Scientist: The target is citrate lyase holo-[acyl-carrier protein] synthase from Hathewaya histolytica.

Target sequence: MWRRLSLVIPHIRIMYSAEDVLNAREYRVSFQEDLIEEYKETLVVMRVNYPGIEKDNRLTRDIIGIMKEEVYKIFQADILFSKEDFTAEGPLVFWVIKGDSLKIKKTTVDIEETHILGRTLDIDVYNALGNSLSRSDIGYDKRVCFLCNEYAHLCVRSKKHNIKSIIDFIENRYEKYINMEKVHDDK

Starting minibinder: DDDNFEGIPEADVAITRALIARLRVVVETSDDPDDRDAIWRAGSKHLKKYAASWEKFKRQFIPLVEPFL

The two are predicted to dock like this:
């Protein structure tokens, strides 16, 4: 009979530190540079915009899994490389995509703006030279905070919103998605 | 405290001070996370040889970037 030492309490998470997040970012940047050098094509990197240290959790894993399929459907024949990682930065998906990087950027911004879960995402696009593309490069205004309509980078820097409010928004968007799927699927 | 470098080699004190001074500017003037990451990478490369140096650098670095994690 097994002792309870093998029992995992369902809500206990892997404990990451701030240093773990910083080290994961360092590795990711190096990996992204390697991909750009190898393929010399557009790099797309998708994350859930989840605050704090506990970024790899059931909610973020579910969201990335849903949105990974949505992005795949759009680009499928043009995808040269795909990788999903789970690190201290949370779930990450990398794609190298053949095509015009500005058109790819427009598509990713449209996903972020129009899908129910899109506002919970941060989708970065790098051209074949490794330069990050901005919304202004395609004629869009800068990304705004989903809570207050300030520009997102200024909102984060000012620490205007607490972590709970941000998490509540993400949870509410996920619940809306799940409820829409139940209606569509007649389940 | 931030100015207490007891037991840390003079070269590592100079590197730590230079990197943290640069970081204070970067967090106030840059929207690019790559700028903060470059400073972390430099600290990792140059300061890990001596555990006390690396720990001192981390104690100064992490609070400055934590709001952006």
């Amino acid at each position: 009979m097994w002792r309870r030492l093998s029992l995992v309490i369902p809500h206990i998470r892997i404990m990451y530190s701030a240093e773990d997040v910083l080290n994961a970012r360092e590795y990711r940047v190096s990996f992204q540079e390697d991909l750009i050098e190898e393929y010399k094509e557009t790099l797309v990197v998708m994350r859930v915009n989840y605050p704090g240290i506990e970024k790899d959790n059931r909610l973020t894993r579910d969201i990335i899994g849903i949105m990974k399929e949505e992005v795949y459907k759009i680009f499928q024949a043009d995808i040269l490389f795909s990788k999903e990682d789970f690190t201290a930065e949370g779930p990450l998906v990398f794609w190298v995509i053949k095509g015009d990087s500005l058109k790819i950027k427009k598509t990713t911004v449209d996903i972020e703006e129009t899908h129910i879960l899109g506002r919970t995402l941060d989708i970065d696009v790098y051209n074949a030279l490794g330069n990050s593309l901005s919304r202004s490069d395609i004629g869009y205004d800068k990304r705004v905070c989903f809570l207050c309509n300030e520009y997102a980078h200024l909102c984060v820097r000012s620490k205007k919103h607490n972590i709970k409010s941000i998490i509540d928004f993400i949870e509410n968007r996920y619940e809306k998605y799940i409820n829409m799927e139940k209606v569509h699927d007649d389940k | 405290d931030d100015d207490n470098f007891e037991g840390i080699p003079e070269a590592d004190v100079a590197i730590t001070r230079a990197l943290i001074a640069r970081l204070r500017v970067v967090v106030e003037t840059s929207d690019d996370p790559d700028d903060r990451d470059a400073i972390w990478r430099a600290g990792s490369k140059h300061l890990k040889k001596y555990a006390a140096s690396w720990e001192k650098f981390k104690r100064q670095f992490i609070p400055l970037v934590e709001p952006f994690l």

All structures and outcomes here are computed, not measured.

Does W40V make the starting design a better or a worse binder?

Colleague: A far worse one, by prediction. W40, on the binder's second helix, lies against the target's E19 and L22 and hydrogen bonds to its N23. With valine, no reliable binding pose emerges, plausibly because it offers neither the broad ring nor the hydrogen bond donor. The starting design remains our reference.

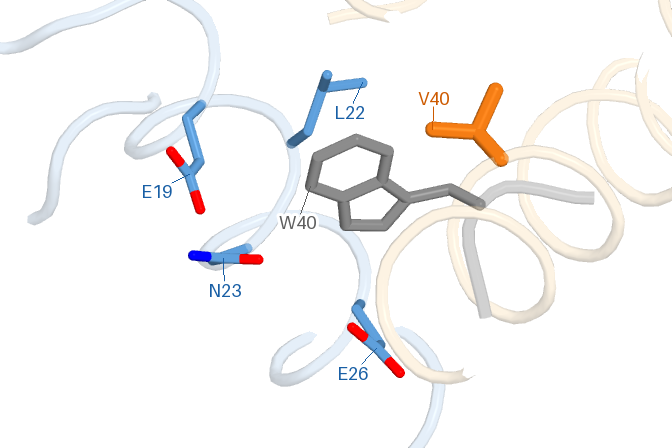
W40V is laid onto the earlier pose near target E19, L22, N23 and E26, with the old side chain gray, the new one orange and target residues blue. Dashes in these pictures mark polar contacts in a single prediction; the text follows the consensus of the predictions, so the two can differ.

Scientist: How would binding shift with D37I/I62L?

Colleague: It would likely weaken. In the reference, binder D37 forms a salt bridge with target R25, while I62, on the third helix, rests on target A18 and E19. The variant cannot be placed with confidence, and this design alone cannot tell us which swap is responsible. We keep the reference.

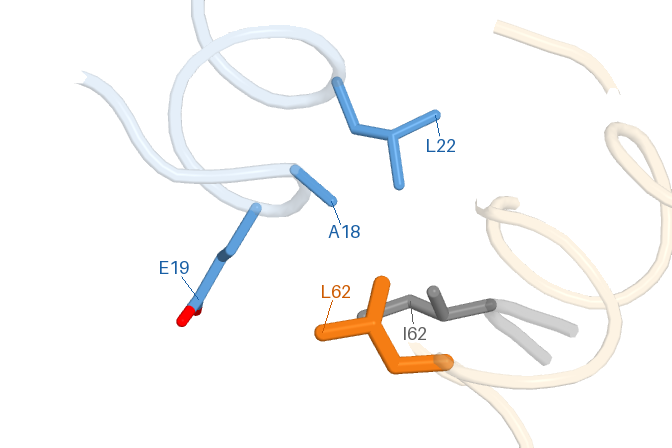
I62L is shown with target A18, E19 and L22.

Scientist: Would D37I alone improve on the reference?

Colleague: Yes, a large predicted improvement, and it becomes the reference. Isoleucine trades the salt bridge for packing against target R25. Elsewhere, binder V27 gains a backbone hydrogen bond to target R157, W40 a hydrogen bond to target E26, and R41 a salt bridge to target E33. Arginine's hydrocarbon stem may suit a nonpolar neighbor here. This also points to I62L as the liability in the previous pair.

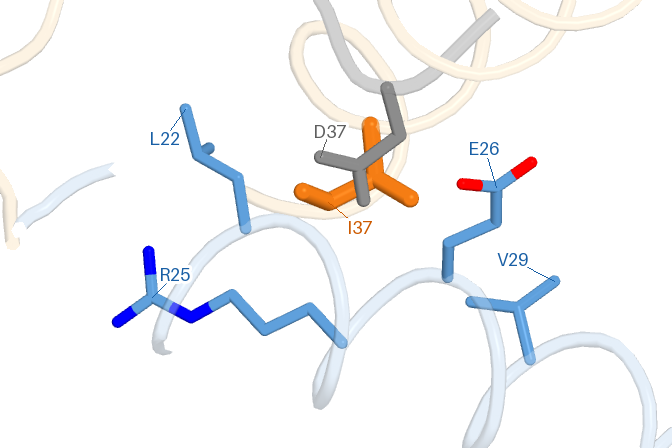
D37I is shown with target L22, R25, E26 and V29.

Scientist: What happens to binding if we add R41Y?

Colleague: It likely drops sharply. Binder R41, on the second helix, lies along target E26 and V29 and pairs with target E33. Tyrosine keeps only the E26 contact, and the binder's W40 loses its hydrogen bond to that residue. This acidic patch seems to prefer a long, positive side chain.

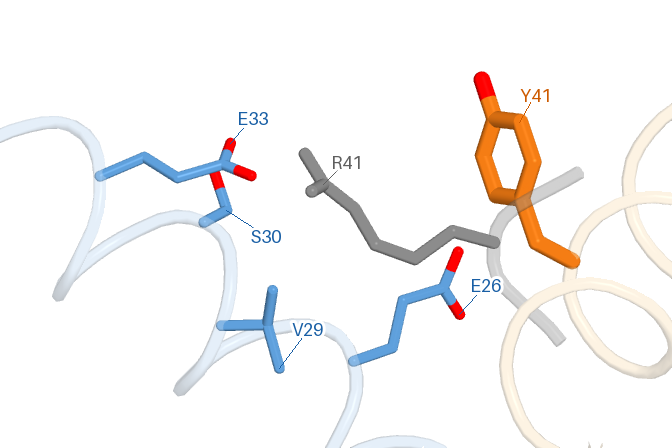
R41Y is shown with target E26, V29, S30 and E33.

Scientist: Is S30W/L69K likely to reinforce the interaction?

Colleague: No, it is predicted to undermine it badly. Binder S30, in a loop, has a backbone hydrogen bond with target R157. The terminal L69 nestles against target A18 and L22 and has a backbone hydrogen bond with target K55. No dependable pose remains. A charge on that nonpolar patch or bulk in the loop could be responsible.

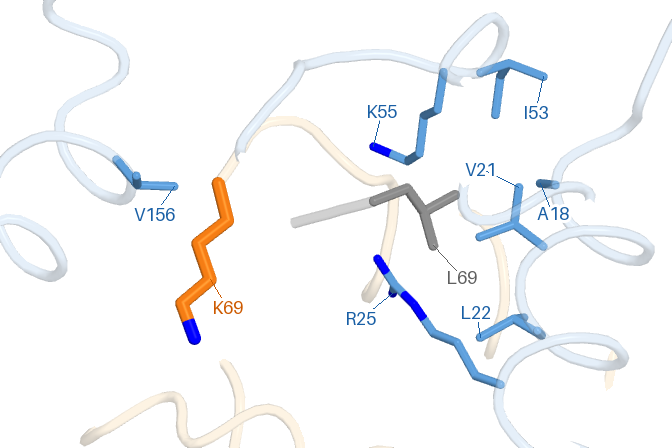
L69K is laid onto the earlier pose near target A18, L22, I53 and K55.

Scientist: Is the binder better or worse with W40G?

Colleague: Much worse, the prediction says. In the reference, W40 spans target E19, L22 and E26 and hydrogen bonds to target N23 and E26. Glycine removes the side chain, and the complex becomes uncertain. Its flexibility may also loosen the helix, but the valine result suggests that losing the ring matters in itself.

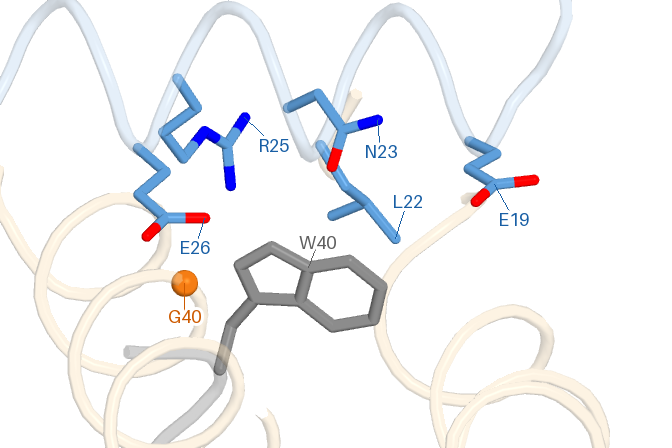
W40G is shown with target E19, L22, N23 and E26.

Scientist: Would trading the reference for R41Y/L69R improve our hit?

Colleague: No, a large setback is expected. The swaps remove the arginine that pairs with target E33 and the leucine covering target A18 and L22, leaving no trustworthy pose. R41Y was already very costly alone, so we cannot tell what L69R contributes.

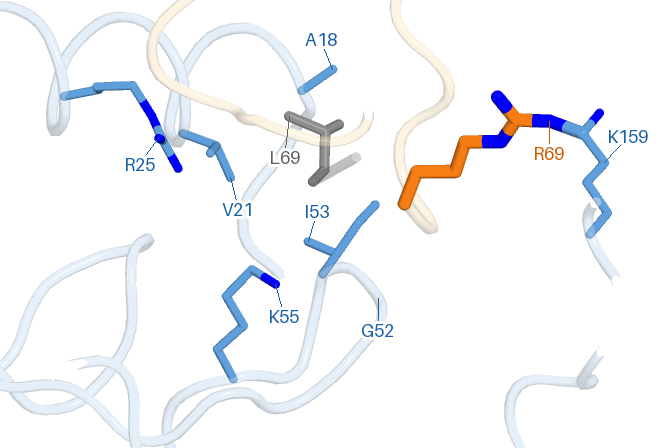
L69R is shown with target A18, V21, I53 and K55.

Scientist: What does I37F do to binding?

Colleague: It likely stays put. Phenylalanine keeps isoleucine's contact with target R25 and extends to target E26 and V29. Among other shifts, binder D34 gains a salt bridge to target R25, but binder V27 and S30 lose their backbone hydrogen bonds to target R157. The gains and losses may cancel. The position evidently tolerates a larger nonpolar group, though the reference keeps I37.

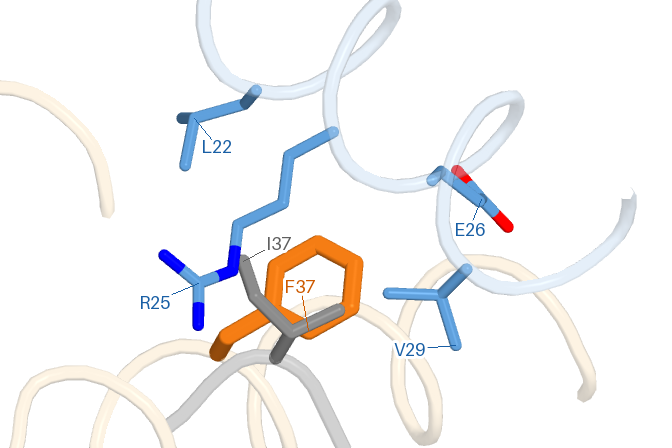
I37F is shown with target L22, R25, E26 and V29.

Scientist: Would W40R reinforce the interaction?

Colleague: No, it is likely to undermine it severely. Arginine might seem a match for target E19 and E26, which the tryptophan touches, yet it yields no convincing pose. I infer that a flexible, charged chain cannot replace a rigid ring that also covers target L22.

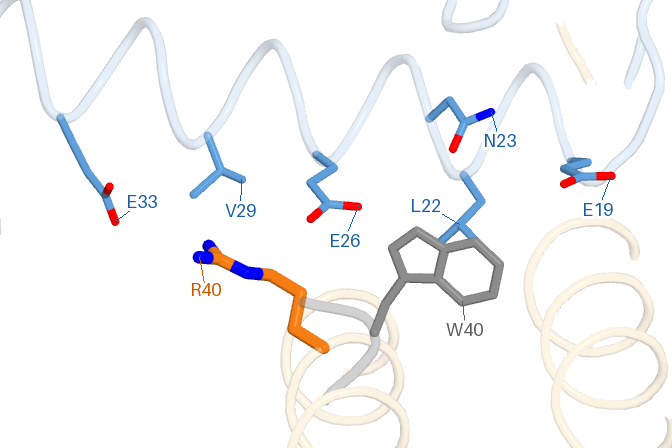
W40R is shown with target E19, L22, N23 and E26.

Scientist: Does R41E give a better or a worse binder?

Colleague: A worse one, as modelled. Glutamate still touches target E26, but puts like charges together and gives up arginine's contacts with target V29 and E33. That fits a preference for positive charge, although charge alone does not explain why tyrosine fares worse still.

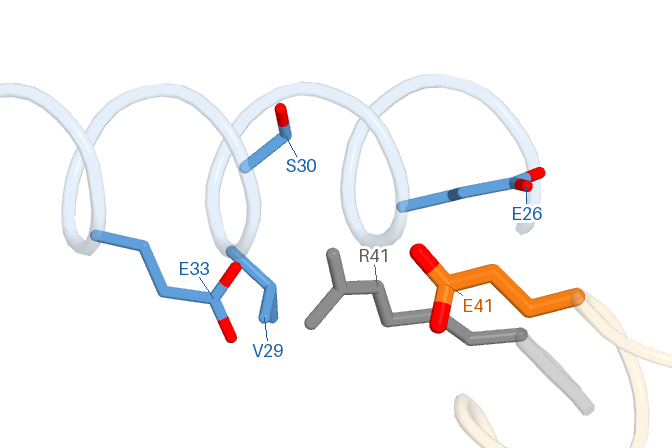
R41E is shown with target E26, V29, S30 and E33.

Scientist: How would binding respond to P67L?

Colleague: It would probably strengthen. P67, near the end of the binder's third helix, only grazes target V156, whereas leucine settles against target K159. The longer side chain may reach lysine's hydrocarbon stem, and removing proline may ease the helix. The reference now carries D37I/P67L.

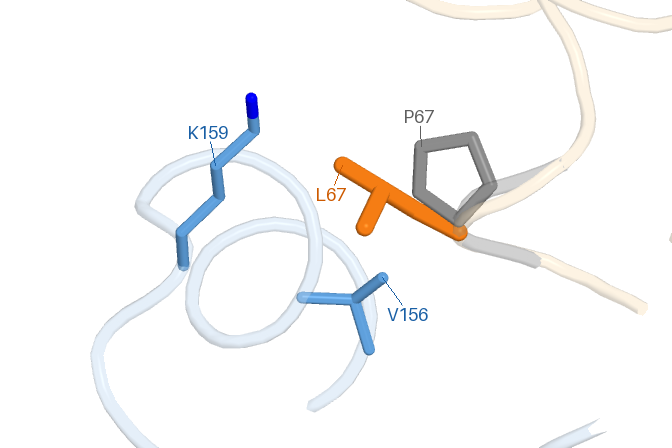
P67L is shown with target V156 and K159.

Scientist: Would A42E/S44K improve on that reference?

Colleague: No, it is predicted to be a lateral change. Position 42, on the binder's second helix, has no lasting target contact with either residue. Binder S44 hydrogen bonds to target E26, while lysine packs and forms a salt bridge there and hydrogen bonds to target N23. The added contacts bring no clear benefit, so neither swap is kept.

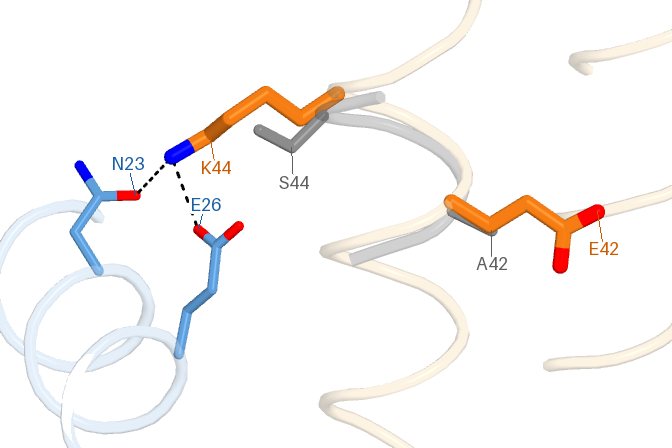
S44K and A42E are shown with target N23 and E26.

Scientist: What happens to binding in the W40H/K58Y design?

Colleague: It likely falls steeply. Histidine is smaller than the tryptophan lying across target E19, L22 and E26, and tyrosine cannot make the salt bridge from the third helix's K58 to target E19. The binder has no clear placement. Earlier swaps make position 40 a suspect, but the effects are not separated.

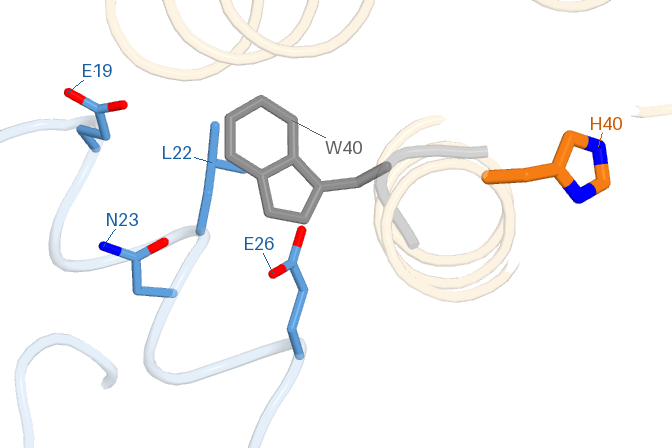
W40H is shown with target E19, L22, N23 and E26.

Scientist: Is D34L likely to reinforce the interaction?

Colleague: No, it likely undermines it greatly. D34, early in the binder's second helix, hydrogen bonds to target Y126, and leucine instead leans on target V29. Binder I37 gains contact with target E26, but S44 loses its hydrogen bond there, and I62 and V65 lose contact with target E19 and L22, respectively. The new packing apparently does not repay those losses.

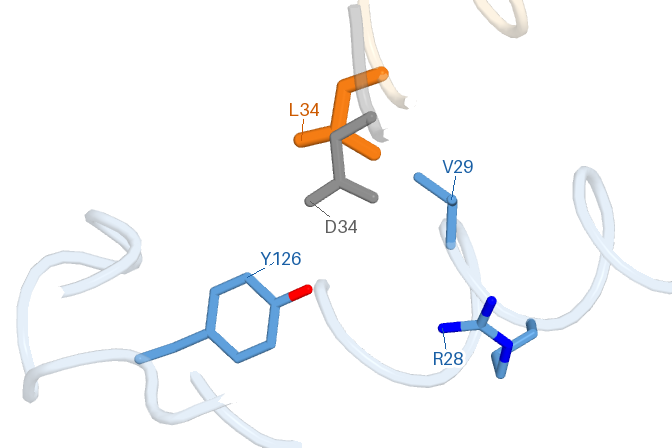
D34L is shown with target R28, V29 and Y126.

Scientist: Does V26Y leave us with a better or a worse binder?

Colleague: A far worse one is predicted. V26, on the binder's first helix, just brushes target R157. Tyrosine makes no consistent target contact, and binder I62 slips off target A18. The bulky ring might disturb the binder's own packing, but the contacts hardly explain so large a loss.

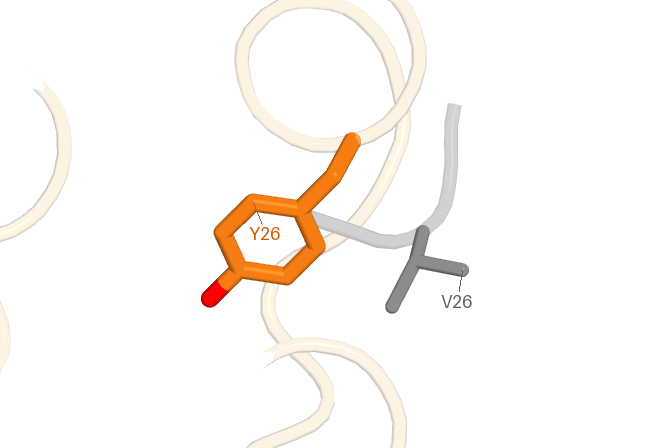
V26Y is shown with no target residue close enough to draw.

Scientist: How would binding change if the binder took on K48A?

Colleague: It would likely weaken a great deal. Neither lysine nor alanine at this binder loop position holds a contact with the target. Binder S44 loses its hydrogen bond to target E26, hinting at an indirect effect, but the size of the drop is unexplained.

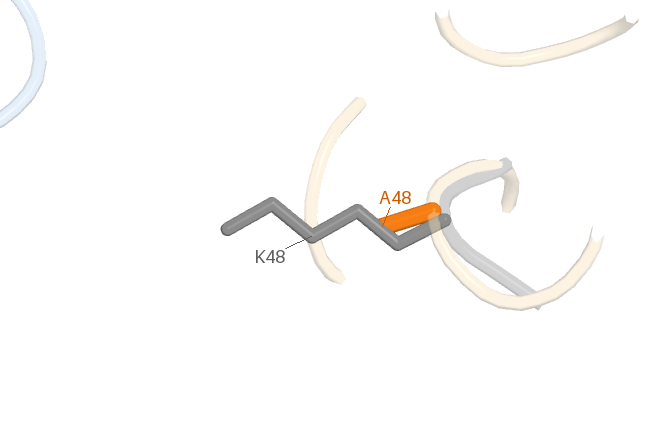
K48A is shown with no target residue within drawing range.

Scientist: Would moving to P33E/D34L improve our hit?

Colleague: Yes, a predicted improvement, and both swaps join the reference. Binder P33 only skims target R47, while glutamate forms a salt bridge with target R28, despite sitting near the target's negative D124. L34 again trades the bond to target Y126 for packing on target V29, and binder W54 gains a hydrogen bond to target E19. Since D34L alone is harmful, P33E makes the difference in this background, perhaps through its salt bridge. Whether it helps without L34 is unknown.

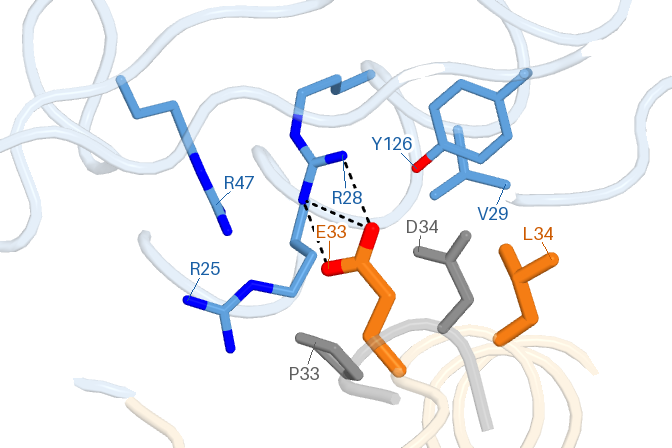
P33E and D34L are shown with target R28, V29, R47 and Y126.

Scientist: What becomes of binding with I37K?

Colleague: It likely goes far down. Binder I37 now rests against target R25, E26 and V29, and lysine leaves no credible pose. It probably sacrifices nonpolar packing while bringing positive charge beside target R25. Both isoleucine and phenylalanine fare better here than the charged residues tried, and I37 stays.

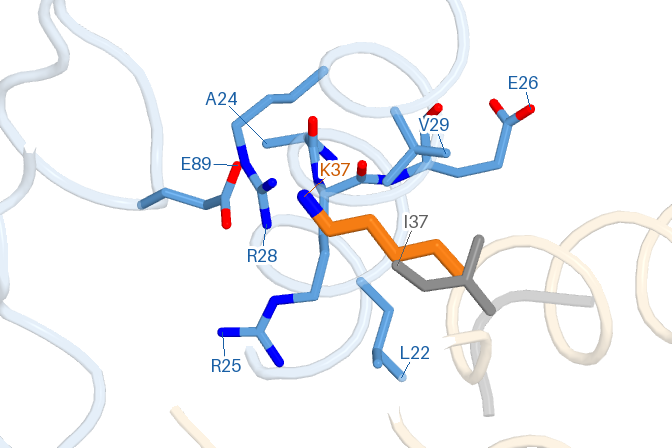
I37K is laid onto the earlier pose near target R25, E26, R28 and V29.

Scientist: Which design comes out best overall?

Colleague: The one carrying P33E/D34L/D37I/P67L, which has a confidently modelled interface and is predicted to bind far better than the start.

Its sequence: DDDNFEGIPEADVAITRALIARLRVVVETSDDELDRIAIWRAGSKHLKKYAASWEKFKRQFIPLVELFL

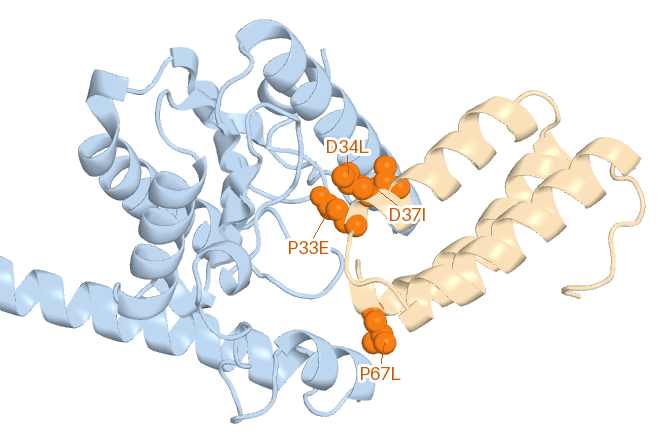
The whole final complex is shown with the target pale blue, the binder pale orange and the side chains changed by P33E/D34L/D37I/P67L as orange spheres.

Scientist: So what does this target want from a binder?

Colleague: The predictions favor nonpolar packing along the target helix from A18 to E33, flanked by matching charges. On the binder's second helix, they favor tryptophan at 40, a nonpolar residue such as isoleucine or phenylalanine at 37, and arginine at 41 facing target E26 and E33. Glutamate at binder position 33 pairs with target R28, and leucine at 34 is favored only alongside it.

Binder F61, I62, V65 and L69 cover the patch around target A18 and L22, K58 pairs with target E19, and D31 pairs with target R157, though none of these is tested alone. Leucine is preferred to proline at 67, beside target K159.

The predictions argue against replacing W40, putting charge at 37, or using tyrosine or glutamate at 41. They also advise care with I62, where even leucine appears costly, and with binder V26 and K48, which matter despite having little or no contact with the target.